Substitutions in a minibinder against archaemetzincin

The starting design was a 77-residue minibinder of helices and strands, modelled against bacterial archaemetzincin.

Target sequence: MIALVPVGEIEANILEYLKDSLKVRLAREVVIESELDVPGSAYNPKRNQYYATPIVKSISDSVNGYDKVLGVIDSDLWVPGLNFIFGEAEGIRGKTGIISLSRLRQEFYGLPPDTNLFYERALKEAVHELGHLYGLLHCANPGCVMHFSNSLRDTDYKDSKFCPECVRKLQLQE

Starting binder: MEEVLKELGITEEELEMYGAMFFDEDGDPYYIRYYDEDYEPVYAIVEKDEDGNLSARIGDAERLESDPLFEEAIKLH

Predicted complex (target, then binder):
Amino acid sequence: MIALVPVGEIEANILEYLKDSLKVRLAREVVIESELDVPGSAYNPKRNQYYATPIVKSISDSVNGYDKVLGVIDSDLWVPGLNFIFGEAEGIRGKTGIISLSRLRQEFYGLPPDTNLFYERALKEAVHELGHLYGLLHCANPGCVMHFSNSLRDTDYKDSKFCPECVRKLQLQE
Amino acid sequence: MEEVLKELGITEEELEMYGAMFFDEDGDPYYIRYYDEDYEPVYAIVEKDEDGNLSARIGDAERLESDPLFEEAIKLH
């Protein structure tokens, strides 16, 4: 069973979309858990970003009783070594990950809203981070959801589905 | 950094929106991925000289993709 955990206020429609879509993609039951506060201690005011790693740990410590836990935050994320991230897994085969919605909206870039594009982008990032939690590394196939995305162009190019090779890897590990 | 972006022909806004930057342990950028005027991905290596000035050159994608620092930086993302 997978828990979706809102970190701060998250619109119900995207949470329901992710719940229903992830059930299909991962063949796992998905539940929406109670909202957690955005930890103010993770905020970097010079960046206007949150450091992701301690947030992931805070979620992992607070949410128990699930196989995997995915945080959903609507603030921009960063880690040392990168200017931003779309998400982070606690570890390969870890328990907890997070995705950020903020850069997935057209509005972030001053463009007209596109709800379908936003939902599809969010699904791709969620499946990607959960793929790491289920033991997958990055895939060299640029059409695979496990392909590393440097930018939204990479995300928009790839599918929200695992490629056949990644499907085989998931099945061998079960 | 302003000089590096001018050398690459991109704005800071373009990099923030469409690019990725990678930083070493000292907080200096060492590698930038962005898109050129034809929307092709470009990898630039950022280097720091003895006087602390930054410069950029177009990198070899195969060498960057095999760099252990790059692989470790992206592993959980």

The binder's first strand ran alongside a target loop, with binder Met21 and Phe23 making backbone hydrogen bonds to target Asn83 and Gly81. Binder Arg33, Tyr35 and Tyr39 faced the target helix bearing Arg153 and Asp154, while binder Glu16 and Met17 reached target Arg103 and Tyr109. The binder's last residues, Leu76 and His77, lay against the target strand from Gly87 to Ala89.

All structures and effects on binding described here came from computation, not experiment. Each trial was compared with the parent sequence, meaning the best design at that point, and every substitution was in the binder.

1. In p.Phe23Gln + p.Leu76His, the binder gave up a ring resting on target Gly81, Leu82 and Asn83 and a leucine resting on target Gly91 and Ile92. Carrying both substitutions, it was predicted to attach less firmly, and the parent sequence stayed. No reliable pose emerged. Lost nonpolar contact was a plausible cause, but neither substitution could be singled out.

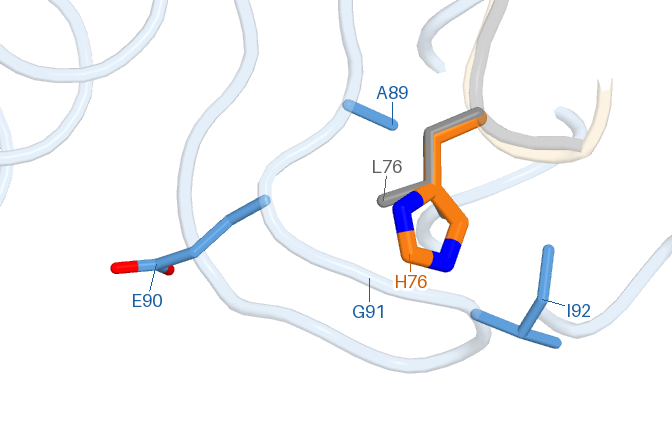
Close-up of p.Leu76His, with the old side chain gray, the new one orange, and target Ala89, Glu90, Gly91 and Ile92 blue. The close-ups each come from a single predicted structure, whose polar contacts are dashed; the text counts only contacts that most of the models share.

2. The pair p.Tyr18His + p.Tyr39Trp changed two rings, the first grazing target Ser151 and the second lying against target Arg153. In simulations of the complex, the variant was predicted to bind about as favorably as the parent sequence, which was kept. Its placement was uncertain, though the result suggested that other aromatic rings could serve here.

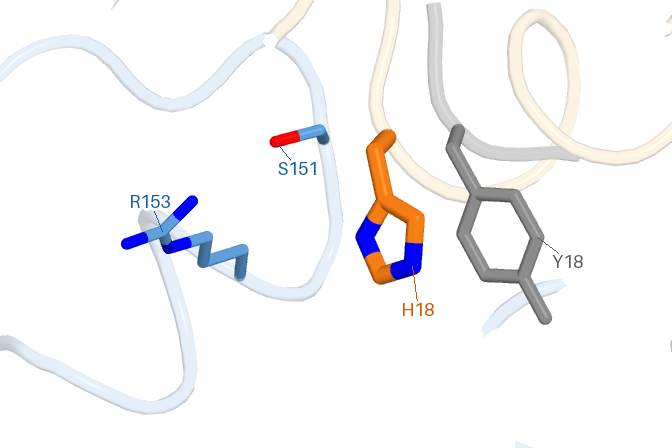
The p.Tyr18His site beside target Ser151 and Arg153.

3. With p.Phe22Leu + p.Leu76Val, smaller side chains replaced those touching target Leu82 and target Gly91 and Ile92, respectively. Predicted binding afterward was weaker, and the pair was dropped. The variant could not be placed with confidence, so poorer filling of one or both sites remained a guess.

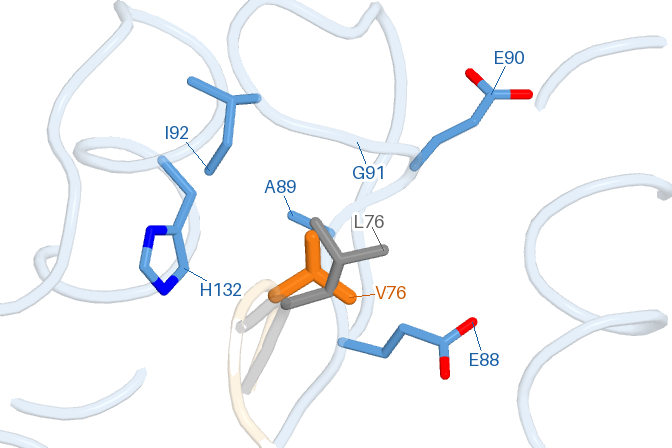
The p.Leu76Val site with target Glu88 through Ile92 and His132.

4. Before p.Tyr35Thr + p.His77Arg, binder Tyr35 hydrogen-bonded to target Ser151 and Asp154 and leaned on Arg153. Binder His77 touched target Val79, Leu82, Ile85 and Glu88 and hydrogen-bonded to Gly87 and His128. The pair gave a better predicted binder, which became the parent sequence. Binder Arg77 formed a salt bridge with target Glu88 and added a backbone hydrogen bond to His138. Binder Thr35 kept the bond to target Asp154 and bonded through its backbone to Arg153. Binder Met17 and Tyr39 also gained contacts with target Leu152 and Tyr157, respectively. Charge pairing and a closer fit around the smaller threonine may both have helped.

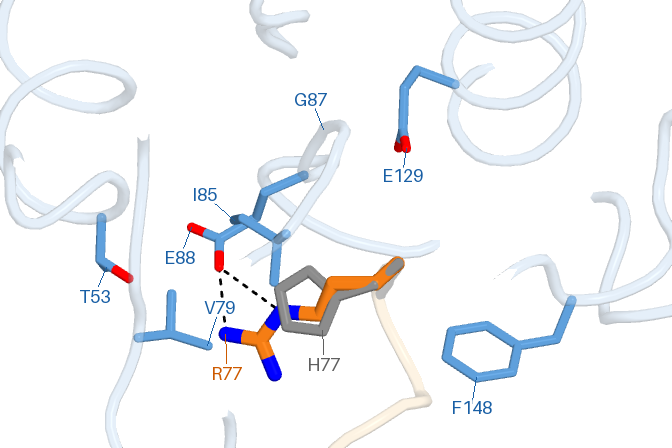
The p.His77Arg site among target residues including Val79, Ile85 and Glu88.

5. The substitutions p.Met17Asp + p.Met21Pro removed one methionine nestled against target Tyr109, Leu111 and Leu152 and another whose backbone paired with target Asn83. The variant's predicted affinity decreased sharply, and it was set aside. No dependable structure showed why. Aspartate would put a charge against a nonpolar patch, and proline lacks the backbone hydrogen used in strand pairing, so either could have been costly.

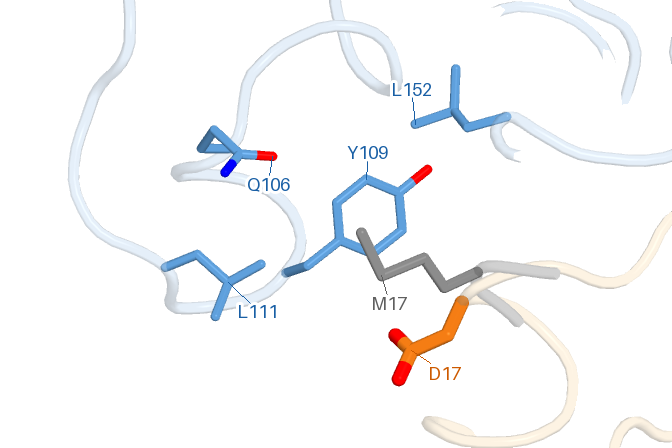
The p.Met17Asp site with target Gln106, Tyr109, Leu111 and Leu152.

6. The single substitution p.Tyr18Leu altered a residue that now lay against target Arg153 and bonded through its backbone to Ser151. It amounted to a downgrade in predicted binding and was not kept. Leucine preserved both contacts, but binder Met17 lost its packing with target Leu111 and Leu152, as did binder Ala20 with target Asn150. The ring may have helped position its neighbors.

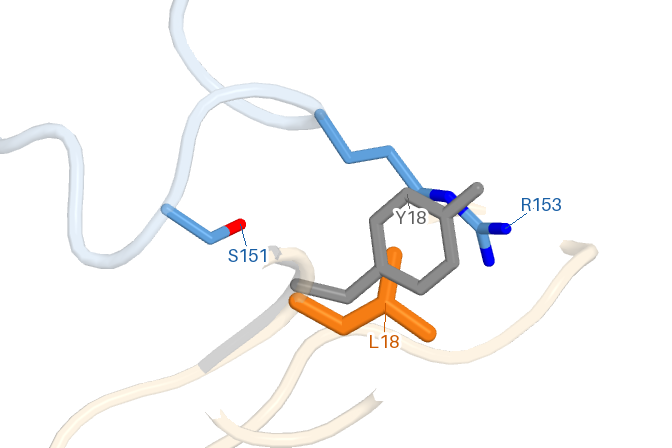
The p.Tyr18Leu site next to target Ser151 and Arg153.

7. In p.Phe23Glu, an acid replaced the ring covering target Gly81, Leu82 and Asn83. Carrying it, the binder was expected to attach with about equal firmness, so the parent sequence stood. Glutamate kept the backbone bond to target Gly81 and the contact with Asn83, and formed a salt bridge with target Arg47. That bridge may have offset the reduced packing and the loss of contacts from binder Ala20 and Arg33 to target Asn150.

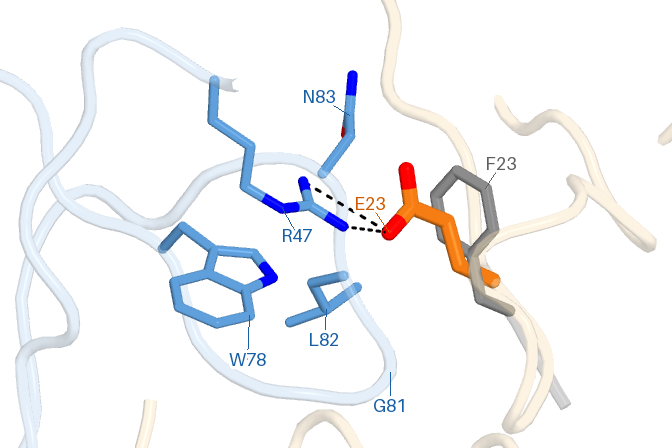
The p.Phe23Glu site with target Arg47, Trp78, Gly81, Leu82 and Asn83.

8. The substitution p.Ala20Trp put a large ring where a methyl group had met target Phe84 and Asn150. In simulations, the variant was predicted to bind less favorably than the parent sequence, and it was discarded. Tryptophan nevertheless added contacts with target Leu82, Ile85 and Phe148 and a hydrogen bond to the Phe84 backbone. These gains did not explain the result; perhaps the bulk strained the surrounding fit.

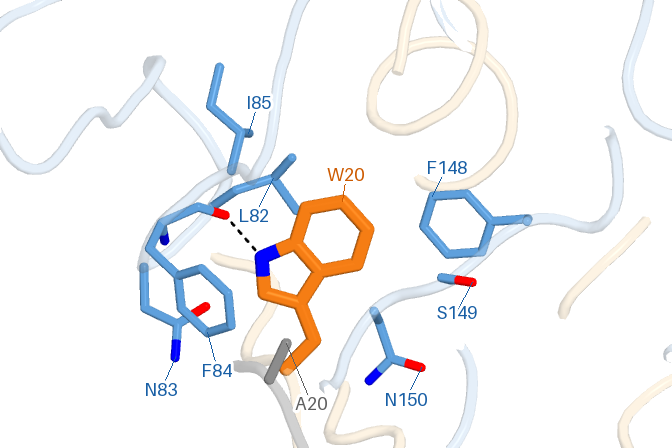
The p.Ala20Trp site among target residues including Leu82, Phe84, Ile85, Phe148 and Asn150.

9. The pair p.Tyr39Asp + p.Leu76Thr placed small polar residues where tyrosine had met target Arg153 and Tyr157 and leucine had met target Gly91 and Ile92. Computed binding afterward was far weaker, and neither was retained. There was no trustworthy pose, but stripping packing surface from two separate sites could account for the loss.

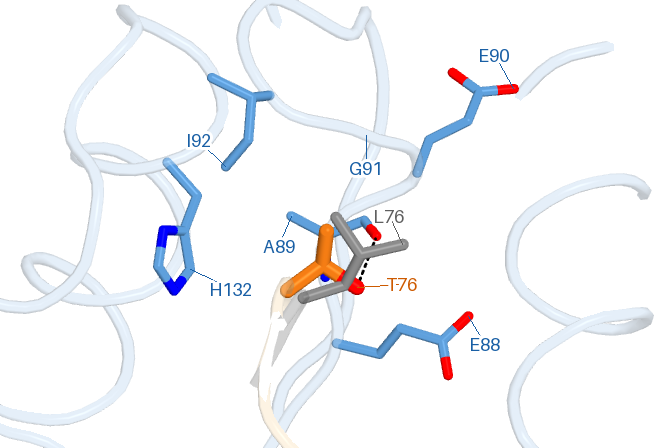
The p.Leu76Thr site alongside target Glu88 through Ile92 and His132.

10. On its own, p.Tyr39Glu exchanged the same ring, lying on target Arg153 and Tyr157, for an acid. The result was a worse predicted binder, and tyrosine stayed. The new contacts could not be established. A negative charge near the target arginine apparently did not make up for a broad aromatic face.

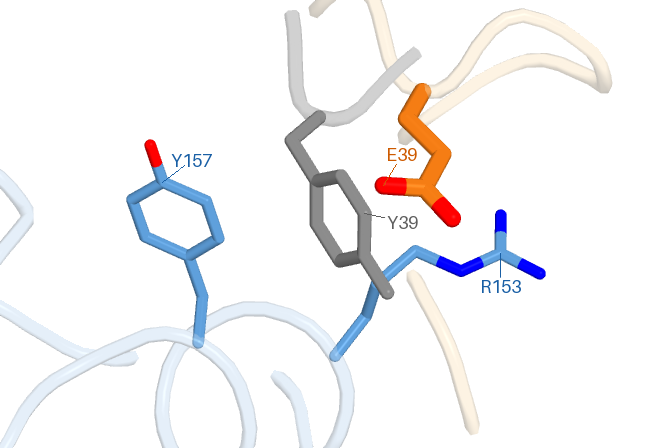
The p.Tyr39Glu variant laid onto the earlier design's pose, with target Arg153 and Tyr157.

11. In p.Glu16Ser + p.Glu37Asp, the first glutamate had only brushed target Phe84, Arg103, Phe108 and Tyr109, and the second had brushed Arg153. The variant's modelled affinity decreased, leaving the parent sequence in place. Its pose was unresolved, and such light contacts explained little, though lost attraction between binder Glu16 and target Arg103 was possible.

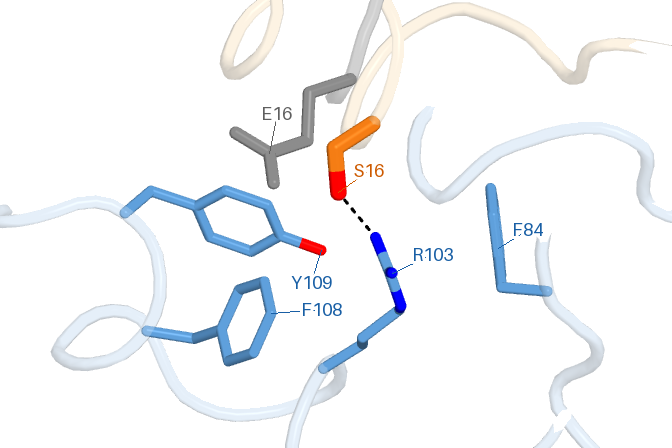
The p.Glu16Ser site with target Phe84, Arg103, Phe108 and Tyr109.

12. The pair p.Glu16Tyr + p.Leu76Ile replaced that same glutamate near target Arg103 and moved the branch point of the side chain touching target Gly91 and Ile92. It counted as a downgrade to predicted binding and was dropped. Without a credible pose, the cost could not be assigned to either the lost charge or the altered shapes.

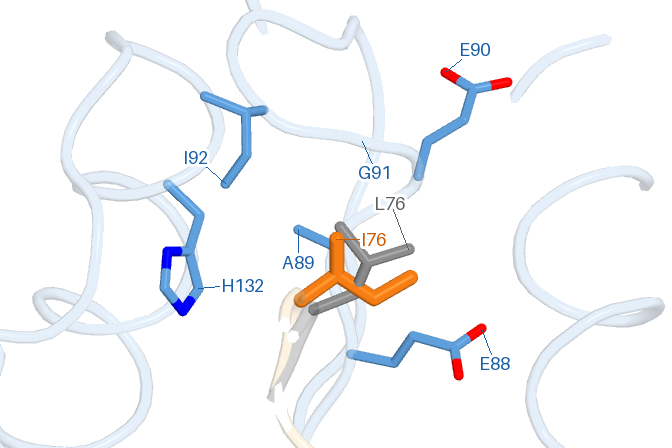
The p.Leu76Ile site near target Glu88 through Ile92 and His132.

13. With p.Met17Ala + p.Met21Leu, the methionine against target Tyr109, Leu111 and Leu152 was cut short, and the one on target Asn83 became branched. Carrying these, the binder was predicted to attach less firmly, and both methionines stayed. The complex could not be modelled with confidence. Emptying the nonpolar patch around binder position 17 would agree with trial 5, although both trials also changed position 21.

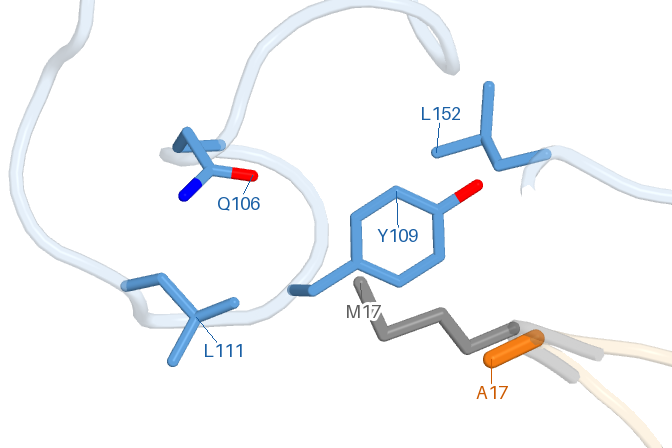
The p.Met17Ala site beside target Gln106, Tyr109, Leu111 and Leu152.

14. The pair p.Ile74Leu + p.Lys75Glu changed an isoleucine resting on target His138 and Phe148 and a lysine skimming target Ile92, His132 and His138. In simulations, the variant's computed binding was about as favorable as that of the parent sequence, and it was not adopted. Binder Leu74 kept only target Phe148, which binder Arg33 now touched too, and binder Glu75 remained peripheral. The charge reversal was probably tolerated because that side chain was so little engaged.

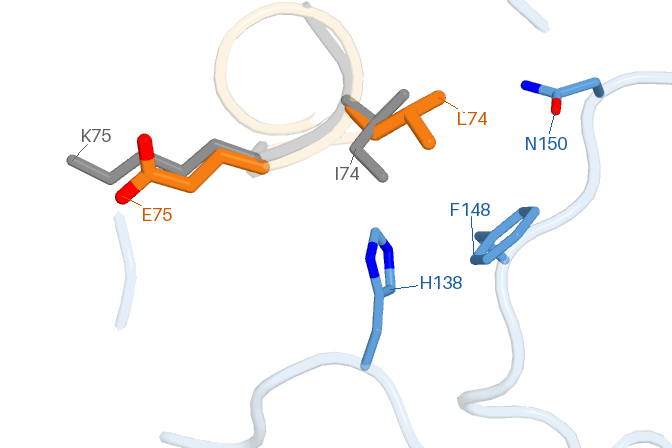
The p.Ile74Leu + p.Lys75Glu sites with target His138, Phe148 and Asn150.

15. The neighboring substitutions p.Ala20Ser + p.Met21Ile fell in the binder's first strand, where alanine touched target Phe84 and Asn150 and methionine paired with Asn83. Predicted binding afterward was stronger, and both entered the parent sequence. Binder Ser20 hydrogen-bonded to the backbone and side chain of target Asn150, while binder Ile21 preserved the Asn83 contacts. Binder Met17 lost its packing against target Leu152. A small hydroxyl plausibly suited the asparagine, and isoleucine generally favors strands, but their contributions were not separated.

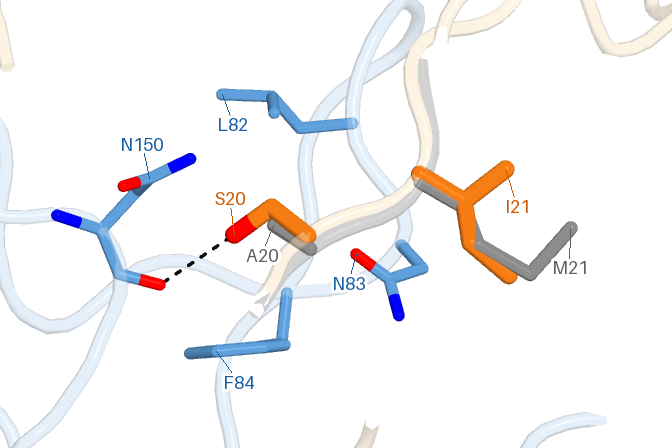
The p.Ala20Ser + p.Met21Ile sites with target Leu82, Asn83, Phe84 and Asn150.

16. In p.Ile21Arg + p.Leu76Tyr, larger residues replaced the isoleucine paired with target Asn83 and the leucine that bonded to the target Ala89 backbone and touched Gly91 and Ile92. This made a far worse predicted binder, which was rejected. Both positions kept their contacts, and binder Glu16 and Met17 even gained a salt bridge to target Arg103 and a hydrogen bond to target Ser151, respectively. The contacts therefore left the decline unexplained.

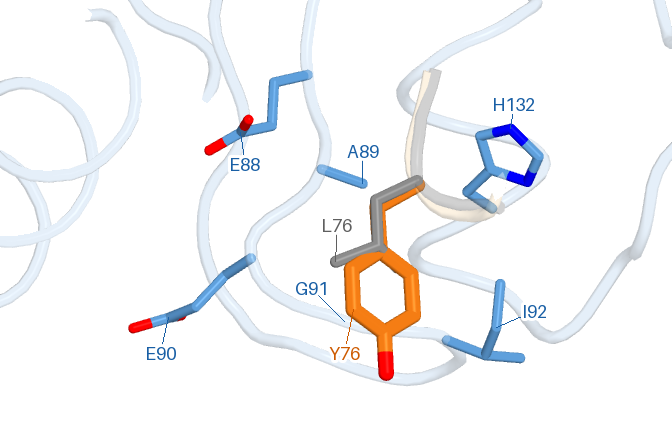
The p.Leu76Tyr site with target Glu88 through Ile92 and His132.

17. The substitution p.Leu64Val shortened a residue in the binder's third helix that had no lasting contact with the target. The variant's predicted affinity increased greatly, and it became the parent sequence. Valine made no steady contact either, but binder Tyr34 gained a hydrogen bond to target Arg153, and binder Thr35 settled against target Asp154. The effect was presumably indirect, perhaps through repacking that adjusted the binder's second strand.

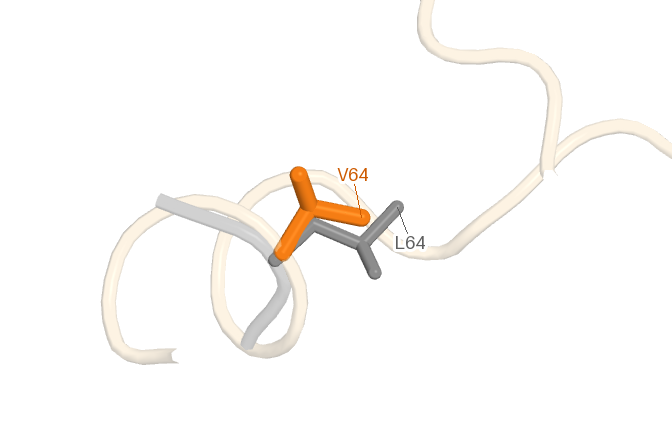
The p.Leu64Val site, with no target residue near enough to be drawn.

18. The pair p.Glu7Gln + p.Asp36Asn turned two acids into amides, the first lacking any persistent target contact and the second just reaching target Arg153. It was roughly neutral for predicted binding, and the parent sequence was kept. Contacts at both positions were unchanged, suggesting that neither charge mattered much to the interface.

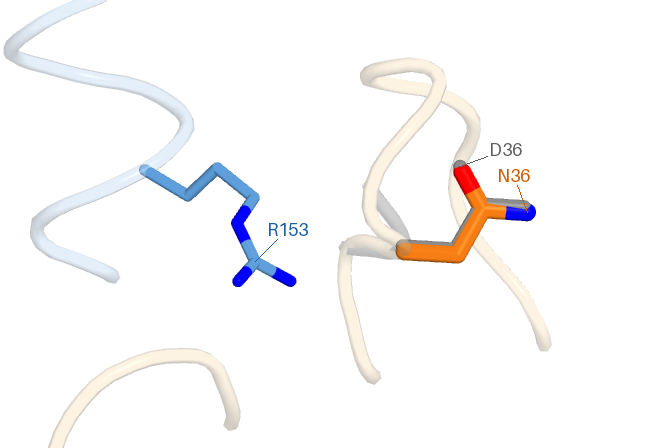
The p.Asp36Asn site beside target Arg153.

The best design overall came from trial 17 and carried p.Ala20Ser + p.Met21Ile + p.Tyr35Thr + p.Leu64Val + p.His77Arg. Its interface was modelled with confidence, and it was predicted to bind far better than the starting design.

Final binder: MEEVLKELGITEEELEMYGSIFFDEDGDPYYIRYTDEDYEPVYAIVEKDEDGNLSARIGDAERVESDPLFEEAIKLR

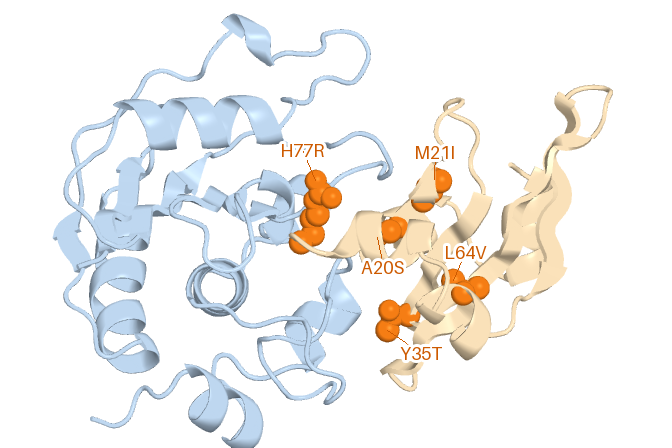
The whole final complex, with the target pale blue, the binder pale orange, and side chains that differ from the start as orange spheres.

The predictions favored a binder anchored by backbone hydrogen bonds from its positions 17, 21, 23 and 76 to target Leu152, Asn83, Gly81 and Ala89, respectively. Around these, they favored small hydroxyl side chains at binder positions 20 and 35, facing target Asn150 and Asp154, isoleucine at binder position 21, and arginine at 77, facing target Glu88. Each of those four arrived as half of a pair. Aromatic rings suited binder positions 18 and 39 beside target Arg153, while binder position 23 accepted phenylalanine or glutamate. Away from the interface, valine at binder position 64 gave the largest predicted gain.

The clearest things to avoid in the binder were tryptophan at 20, leucine at 18 and an acid at 39. Paired substitutions also argued, less directly, against proline or arginine at 21 and for keeping binder Glu16, along with the nonpolar binder residues Met17, Phe22 and Leu76 against target Tyr109, Leu82 and Ile92, respectively.